# Substitutions in a minibinder against a Spirosoma TonB family protein

The target is a TonB family C-terminal domain-containing protein from Spirosoma.

Target sequence: MMTFQTVRKSMLLLIASLFIGTMTACSQGSSLIKSVQPSEHAEPHEEIFTVVETPPSFPGGMDRFSDYIHQNLRYPADAIKNKVEGRVFVSFLVMYNGRLQDVTVLRGYGYGMNEEAVRLVQSMPSWIPGKQAGRPVNVKYNVVIPFELSSVK

Starting binder sequence: DPAVDAVIDFYERELDEHGLDENEPYRAIVVEDADGKRTSFMTIASPERLEVARQELEPQGIRLVRAVPLQ

The two are predicted to dock like this:
Amino acid sequence: MMTFQTVRKSMLLLIASLFIGTMTACSQGSSLIKSVQPSEHAEPHEEIFTVVETPPSFPGGMDRFSDYIHQNLRYPADAIKNKVEGRVFVSFLVMYNGRLQDVTVLRGYGYGMNEEAVRLVQSMPSWIPGKQAGRPVNVKYNVVIPFELSSVK
Amino acid sequence: DPAVDAVIDFYERELDEHGLDENEPYRAIVVEDADGKRTSFMTIASPERLEVARQELEPQGIRLVRAVPLQ
Repeated sequence: MMTFQTVRKSMLLLIASLFIGTMTACSQGSSLIKSVQPSEHAEPHEEIFTVVETPPSFPGGMDRFSDYIHQNLRYPADAIKNKVEGRVFVSFLVMYNGRLQDVTVLRGYGYGMNEEAVRLVQSMPSWIPGKQAGRPVNVKYNVVIPFELSSVK
Repeated sequence: DPAVDAVIDFYERELDEHGLDENEPYRAIVVEDADGKRTSFMTIASPERLEVARQELEPQGIRLVRAVPLQ
């Protein structure tokens, strides 16, 4: 039986692959309309953008994003004990309503740093969503969360 | 994803060699791989360092196609 973390990572990879490779409802699904099945991708809030006209932003501006990280990062005790520093790269969705979803680690470390980076992002206030053609849309971002021992208080 | 890995590798070296540039705004940068797949990053880098990134990533088949300062 796979661990909870392994299942979550596998699900995220599969979802991303399906969205990137199969976003067209080409010639396959038309016959199901007669059975009153909803068409795939009928909901506008399921599409995930990587490039948008107006990027999403942290409430109050990106200076507040830096302040949030500085004020809320909890350096893990195990990382302090073992003197581990580094940068955890995190992927997440900024949803059309500003909520954050699908927070995953792209590159990181042990010693609790990955878990803290995820917690830090999940605890953020709602963002201002990105916009495309005047509409708020879901946008996927990647960001770095720095862990520097000099910042430990 | 090899394009994501290459951008992360560059950014880690950049920070190690040049440190944080606290006077630069965050930017949304978009890279595109040889298959046309685009990925967005939120990062701090000057226009000069972004040009270095473009030159280093291009031989790897990764184009820096957009960089927009964030407010």

All structures and effects described here are computed predictions, and none rests on a binding measurement.

## 1. M42Q

M42Q, in the binder's second strand, is expected to reduce affinity sharply. Met42 rests against the target's Met62, Phe65, Trp127 and Val143, and its backbone pairs with target Asn142. With glutamine, no reliable binding arrangement emerges, suggesting that this hydrophobic pocket accommodates a polar amide poorly.

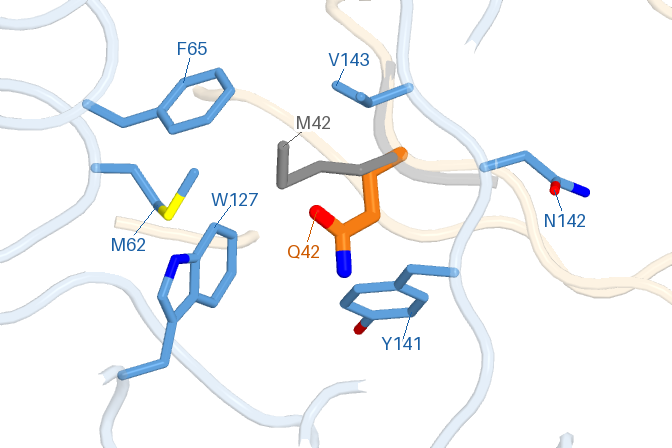
M42Q overlaid on the earlier pose near target Met62, Phe65, Trp127 and Val143, with the old side chain gray, the new one orange and target residues blue. Here and below, any dashes link polar atoms that lie close in one sampled model; the text follows the consensus of the predictions, so the two can differ.

## 2. I8Y and S40T

Together, I8Y in the first helix and S40T in the second strand are expected to reduce affinity. Tyr8 keeps isoleucine's contacts with target Phe89 and Arg107 and adds a hydrogen bond to Tyr109, but loses Leu106. Binder Glu12 also loses its salt bridge to target Arg107. Thr40 reproduces serine's contacts, which points toward the tyrosine, although neither substitution is tested alone.

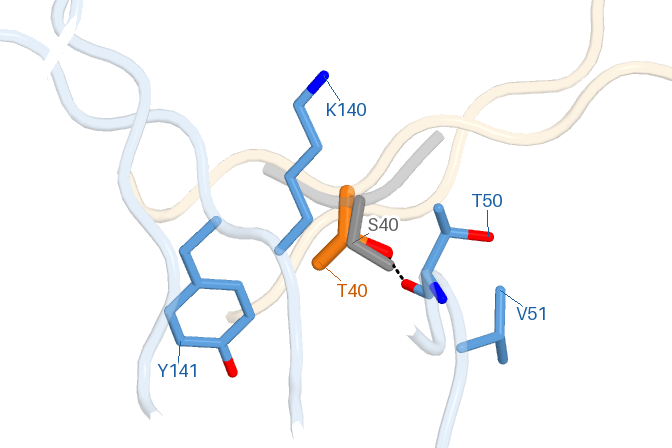
S40T beside target Thr50, Val51, Lys140 and Tyr141.

## 3. E24D

Expected affinity is essentially unchanged by E24D. Neither acidic residue makes lasting contact with the target from this loop, and the starting design remains the running best.

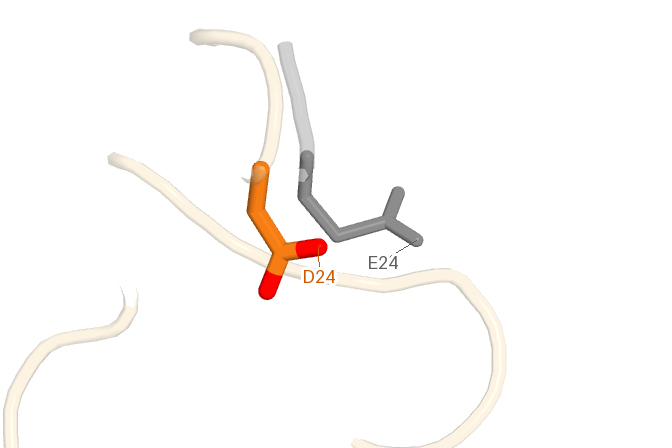
E24D, with no target residue near enough to show.

## 4. L15I and T43V

The candidate combining L15I and T43V is expected to enhance affinity, and it becomes the running best. In the first helix, Ile15 lies against target Arg87 as leucine did. Position 43, in the second strand, has no persistent target contact before or after, and binder Ser40 loses a hydrogen bond to target Asn142. These contacts do not explain the gain, and neither substitution can be credited separately.

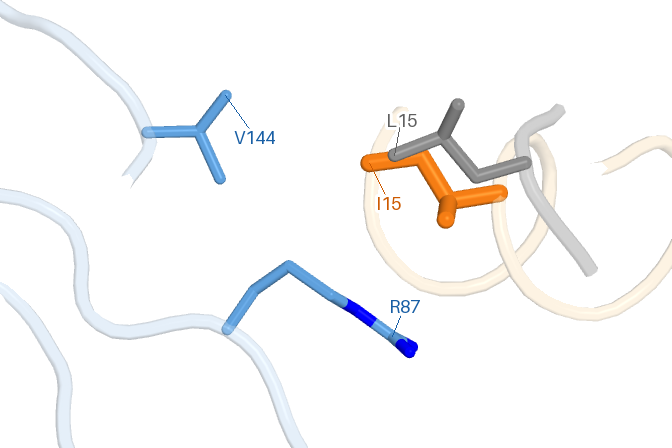
L15I beside target Arg87 and Val144.

## 5. I15G

I15G is expected to reduce affinity. Glycine only grazes target Arg87, the binder shifts, and its Glu12 and Ala28 lose contact with target Phe89 and Tyr141, respectively. Removing the side chain probably costs both packing and helix stability.

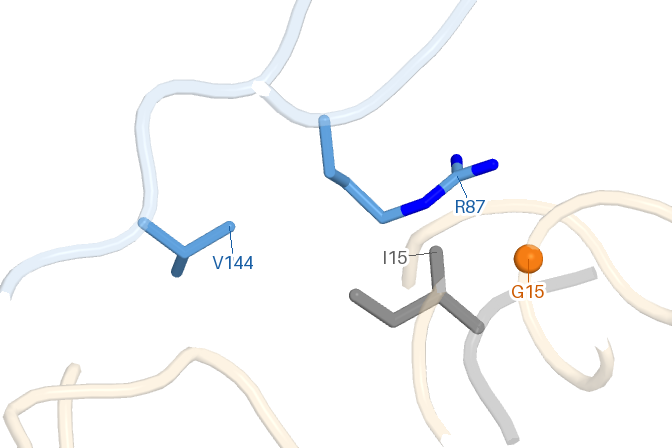
I15G near target Arg87 and Val144.

## 6. I15G and P69R

Lower affinity is also expected when I15G accompanies P69R. Gly15 no longer reaches target Arg87, and binder Asp16 loses its salt bridge to that residue as the pose moves. Position 69, in the third strand, stays clear of the target as proline or arginine, so the glycine plausibly accounts for the decline.

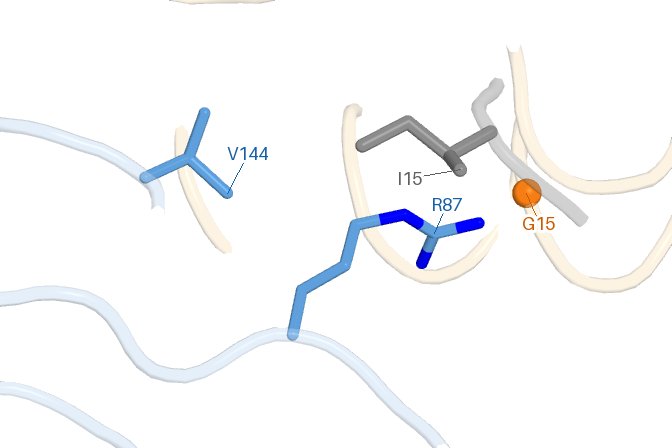
I15G with target Arg87 and Val144.

## 7. I15G and M42Q

Combining I15G with M42Q is expected to reduce affinity greatly. The binder shifts and Gly15 loses target Arg87. Gln42 forms a hydrogen bond to target Tyr141 and a backbone bond to Val144, but gives up Phe65 and Trp127. The new polar contacts apparently cannot replace the lost packing.

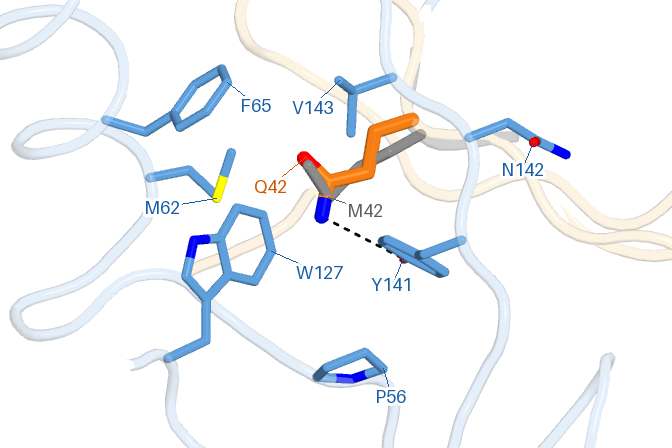
M42Q among target Met62, Phe65, Trp127, Tyr141 and Val143.

## 8. M42Q and P69R

A large drop in affinity is expected for M42Q with P69R. In an altered pose, Gln42 lies against target Tyr141 and misses all of methionine's hydrophobic partners, while binder Ser40 loses its backbone pairing with target Asn142. Arg69 again makes no sustained contact, making glutamine the likelier cause.

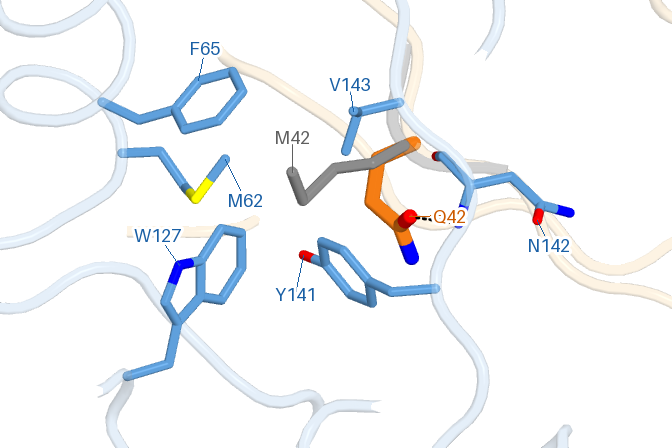
M42Q near target Met62, Phe65, Trp127 and Asn142.

## 9. A28G and F41S

A28G and F41S, in the first and second strands, are together expected to reduce affinity severely. Ala28 had contacted target Tyr141, and Phe41 target Asn142. The binder now sits in a different orientation, with Gly28 making no stable contact and Ser41 merely brushing the target's Ile15, Thr50 and Val51. Trimming both side chains may weaken the binder's sheet as well as the interface.

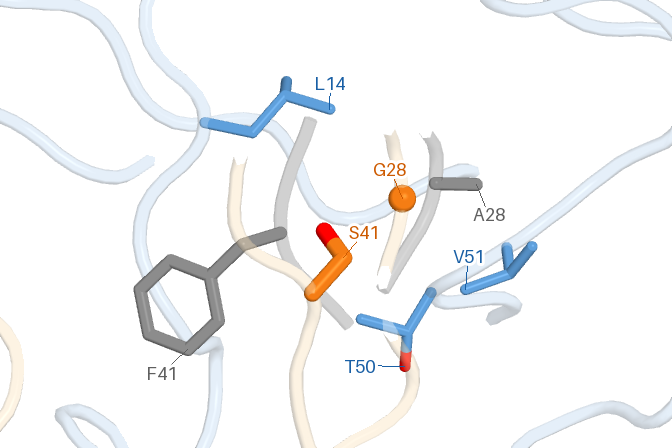
F41S and A28G near target Leu14, Thr50 and Val51, with the earlier binder overlaid.

## 10. I15G and H18N

The pairing of I15G and H18N, both in the first helix, is expected to reduce affinity. The binder moves, and target Arg87 loses both the packing from position 15 and the salt bridge from Asp16. Position 18 has no regular target partner in either form, and the outcome resembles that of I15G alone.

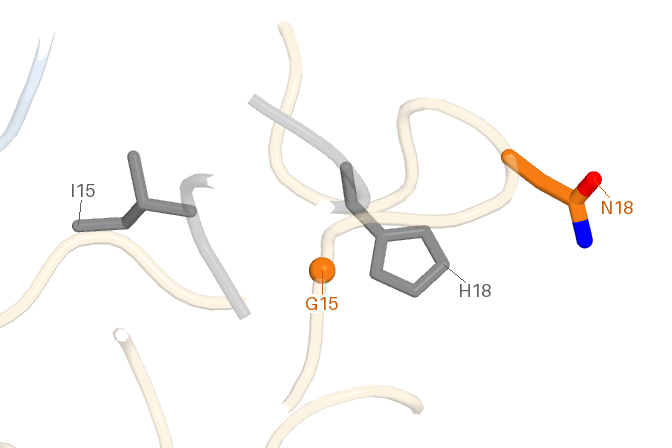
I15G and H18N with the earlier binder overlaid and no target residue in range.

## 11. M42Q

Applied alone to the running best, M42Q is expected to reduce affinity substantially. Gln42 touches target Met62, Tyr141 and Val143 in a displaced pose, but not Phe65 or Trp127. Its backbone bond to target Asn142 survives, so that bond appears insufficient without hydrophobic packing.

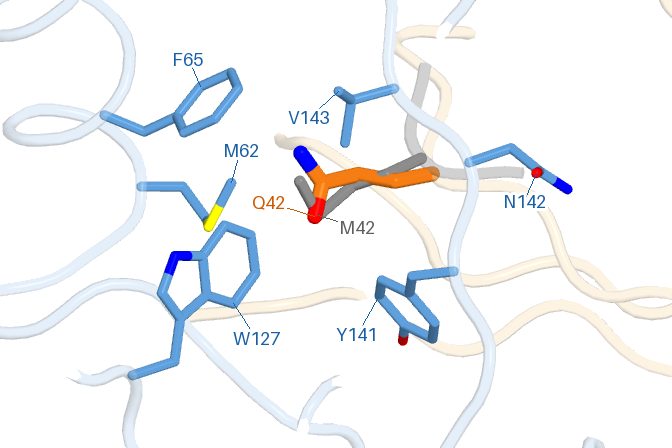
M42Q with target Phe65, Trp127, Tyr141 and Val143.

## 12. H18N

H18N alone leaves expected affinity about the same and is not kept. Neither residue engages the target, although binder Met42 loses contact with target Phe65. This supports glycine as the cause of the decline in candidate 10.

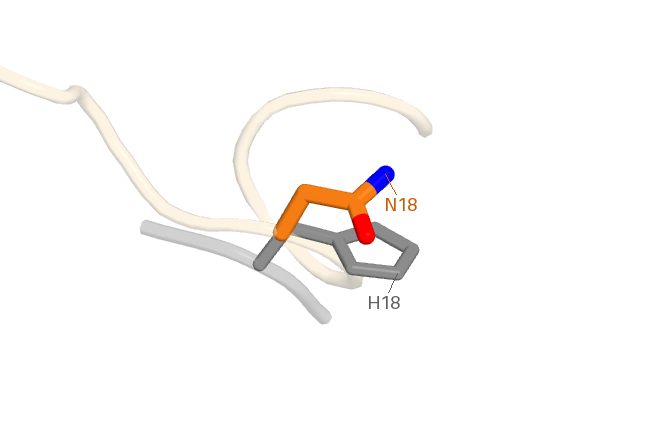
H18N, with no target residue close enough to draw.

## 13. Y26F and S40F

Y26F with S40F is expected to reduce affinity markedly. In its loop, Phe26 preserves tyrosine's contacts with target Met62 and Phe65. Phe40 spreads across target Thr50, Val51, Val52, Val139 and Tyr141, but serine's hydrogen bond to Thr50 and backbone pairing with Asn142 disappear as the binder shifts. The ring may be too bulky for close strand pairing, though Y26F could also contribute.

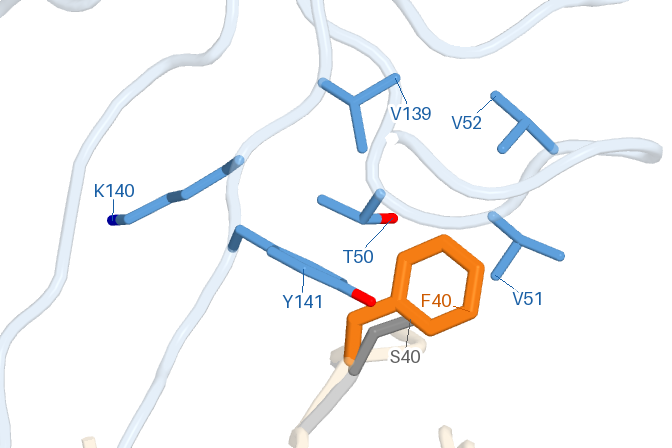
S40F near target Thr50, Val51, Val52, Val139 and Tyr141, with the earlier binder overlaid.

## 14. S40I

S40I is expected to enhance affinity and joins L15I and T43V in the running best. Isoleucine exchanges serine's hydrogen bond to the target Thr50 backbone for packing against that residue, while retaining Tyr141 and the backbone pairing with Asn142. Its branched, nonpolar side chain suits a strand and probably fills this space without forcing the chains apart.

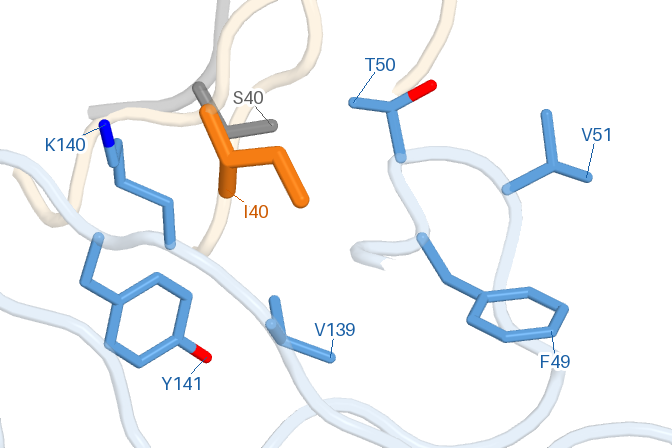
S40I beside target Phe49, Thr50, Val51, Val139 and Tyr141.

## 15. M42Q

With Ile40 in place, M42Q is still expected to reduce affinity. Glutamine again trades target Phe65 and Trp127 for contact and a hydrogen bond with Tyr141. The pose holds and the penalty is milder than before, possibly because Ile40 helps secure the strand.

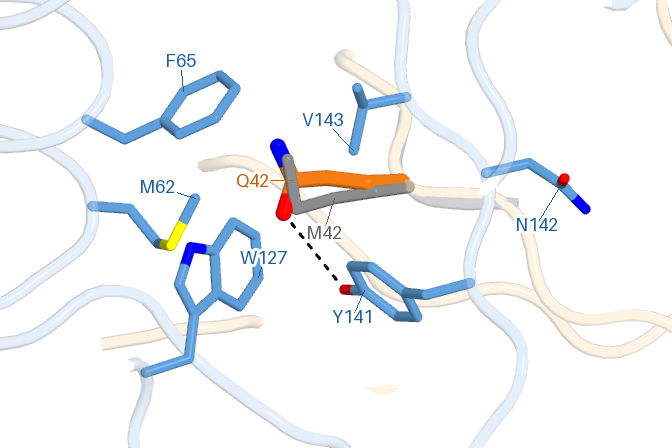
M42Q alongside target Met62, Phe65, Trp127 and Tyr141.

## 16. I15G and M42Q

On the same running best, I15G plus M42Q is expected to reduce affinity steeply. Gly15 loses target Arg87, Gln42 loses target Phe65 and Trp127, and the salt bridge from binder Asp5 to target Arg107 breaks. The loss exceeds that of M42Q alone, consistent with damage to both helix and strand contacts.

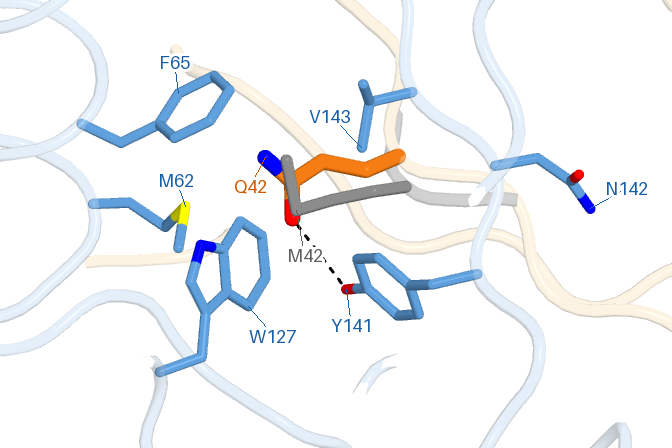
M42Q near target Phe65, Trp127, Asn142 and Val143.

## 17. V30I and R38F

Much weaker affinity is expected from V30I with R38F. Position 30, in the first strand, only skims target Thr50 with either residue. In the second strand, Arg38 had rested on target Thr50 and Val51, whereas Phe38 has no lasting contact. A rigid ring may be unable to follow arginine's flexible reach, but the two effects are not separated.

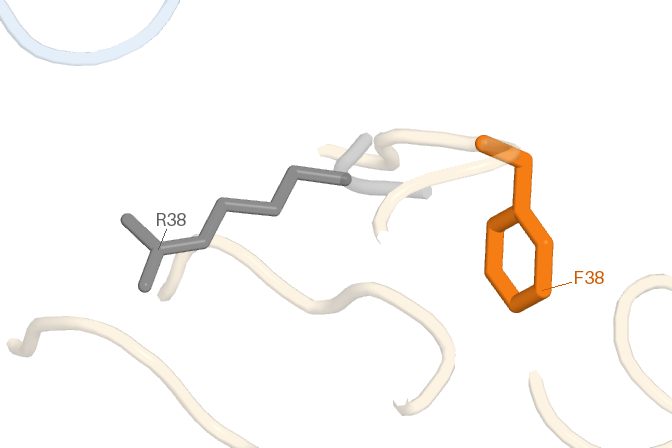
R38F with the earlier binder overlaid and no target residue nearby.

## 18. I15G

Alone on the Ile40 design, I15G is expected to reduce affinity heavily. Glycine scarcely reaches target Arg87, the binder shifts, and the salt bridges from its Asp5 and Asp16 to target Arg107 and Arg87, respectively, are lost. The side chain at position 15 seems to help seat the whole helix.

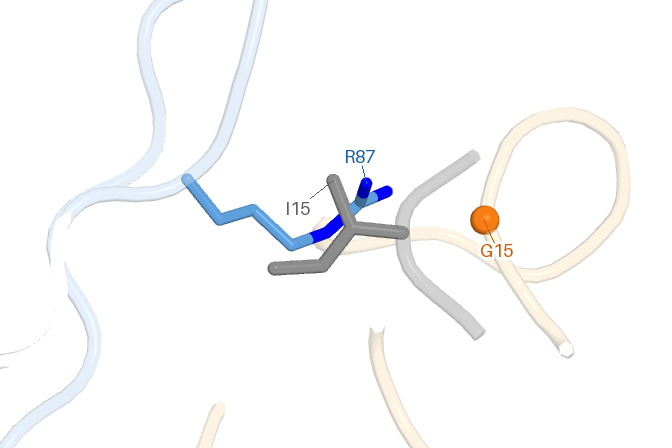
I15G beside target Arg87, with the earlier binder overlaid.

## 19. I8W

I8W is expected to reduce affinity. Tryptophan keeps target Phe89 and Arg107 and extends to Asn142, Val143 and Val144, but loses Leu106, as tyrosine did. Binder Tyr11 also loses contact with target Phe89. A large ring therefore appears to fit less well than isoleucine despite its wider reach.

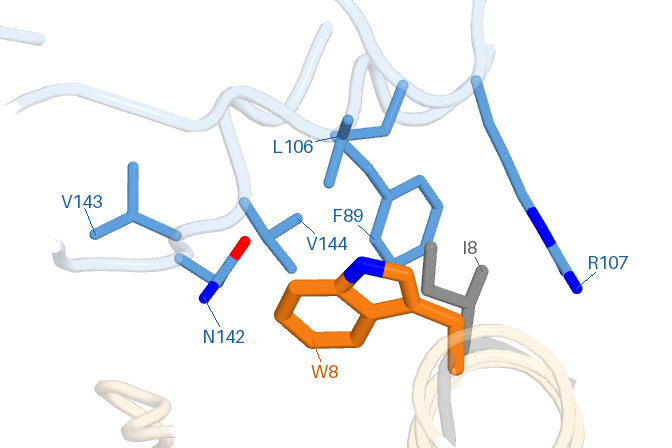
I8W among target Phe89, Leu106, Arg107, Asn142, Val143 and Val144.

## What the predictions favor

The best design overall is candidate 14, carrying L15I, S40I and T43V. Its interface is modelled with confidence, and its expected affinity is far above that of the starting design.

Final binder sequence: DPAVDAVIDFYEREIDEHGLDENEPYRAIVVEDADGKRTIFMVIASPERLEVARQELEPQGIRLVRAVPLQ

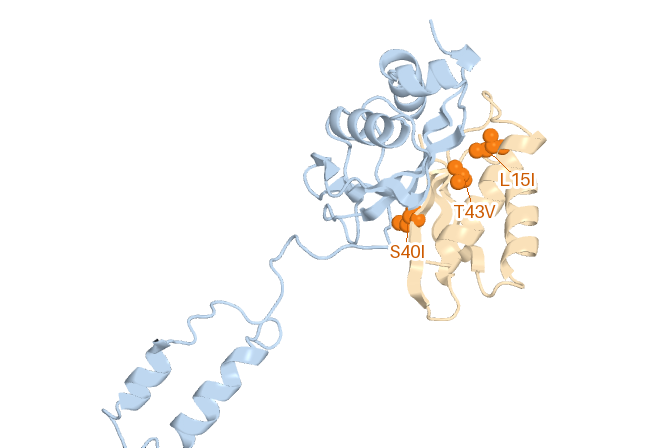
The final complex, with the target pale blue, the binder pale orange and the side chains that differ from the start as orange spheres.

The predictions favor a binder strand paired with the backbone of target Asn142. Along it, hydrophobic Met42 fills the pocket formed by target Met62, Phe65, Trp127 and Val143, and branched, nonpolar Ile40 meets target Thr50 and Tyr141. Keeping binder Ala28, Arg38 and Phe41 is prudent, although each is changed only as part of a pair.

On the helix, the predictions favor aliphatic side chains: Ile8 against target Phe89, Leu106 and Arg107, and Ile15 against target Arg87. Acidic binder residues complement these arginines, with Asp5, Asp9 and Glu12 bridging to Arg107 and Asp16 to Arg87.

The changes to avoid are glutamine at binder position 42, glycine at 15, large rings at 8 and, less certainly, phenylalanine at 38 or 40. Extra hydrogen bonds or broader contact do not raise predicted affinity in these candidates when they displace the existing packing or strand pairing.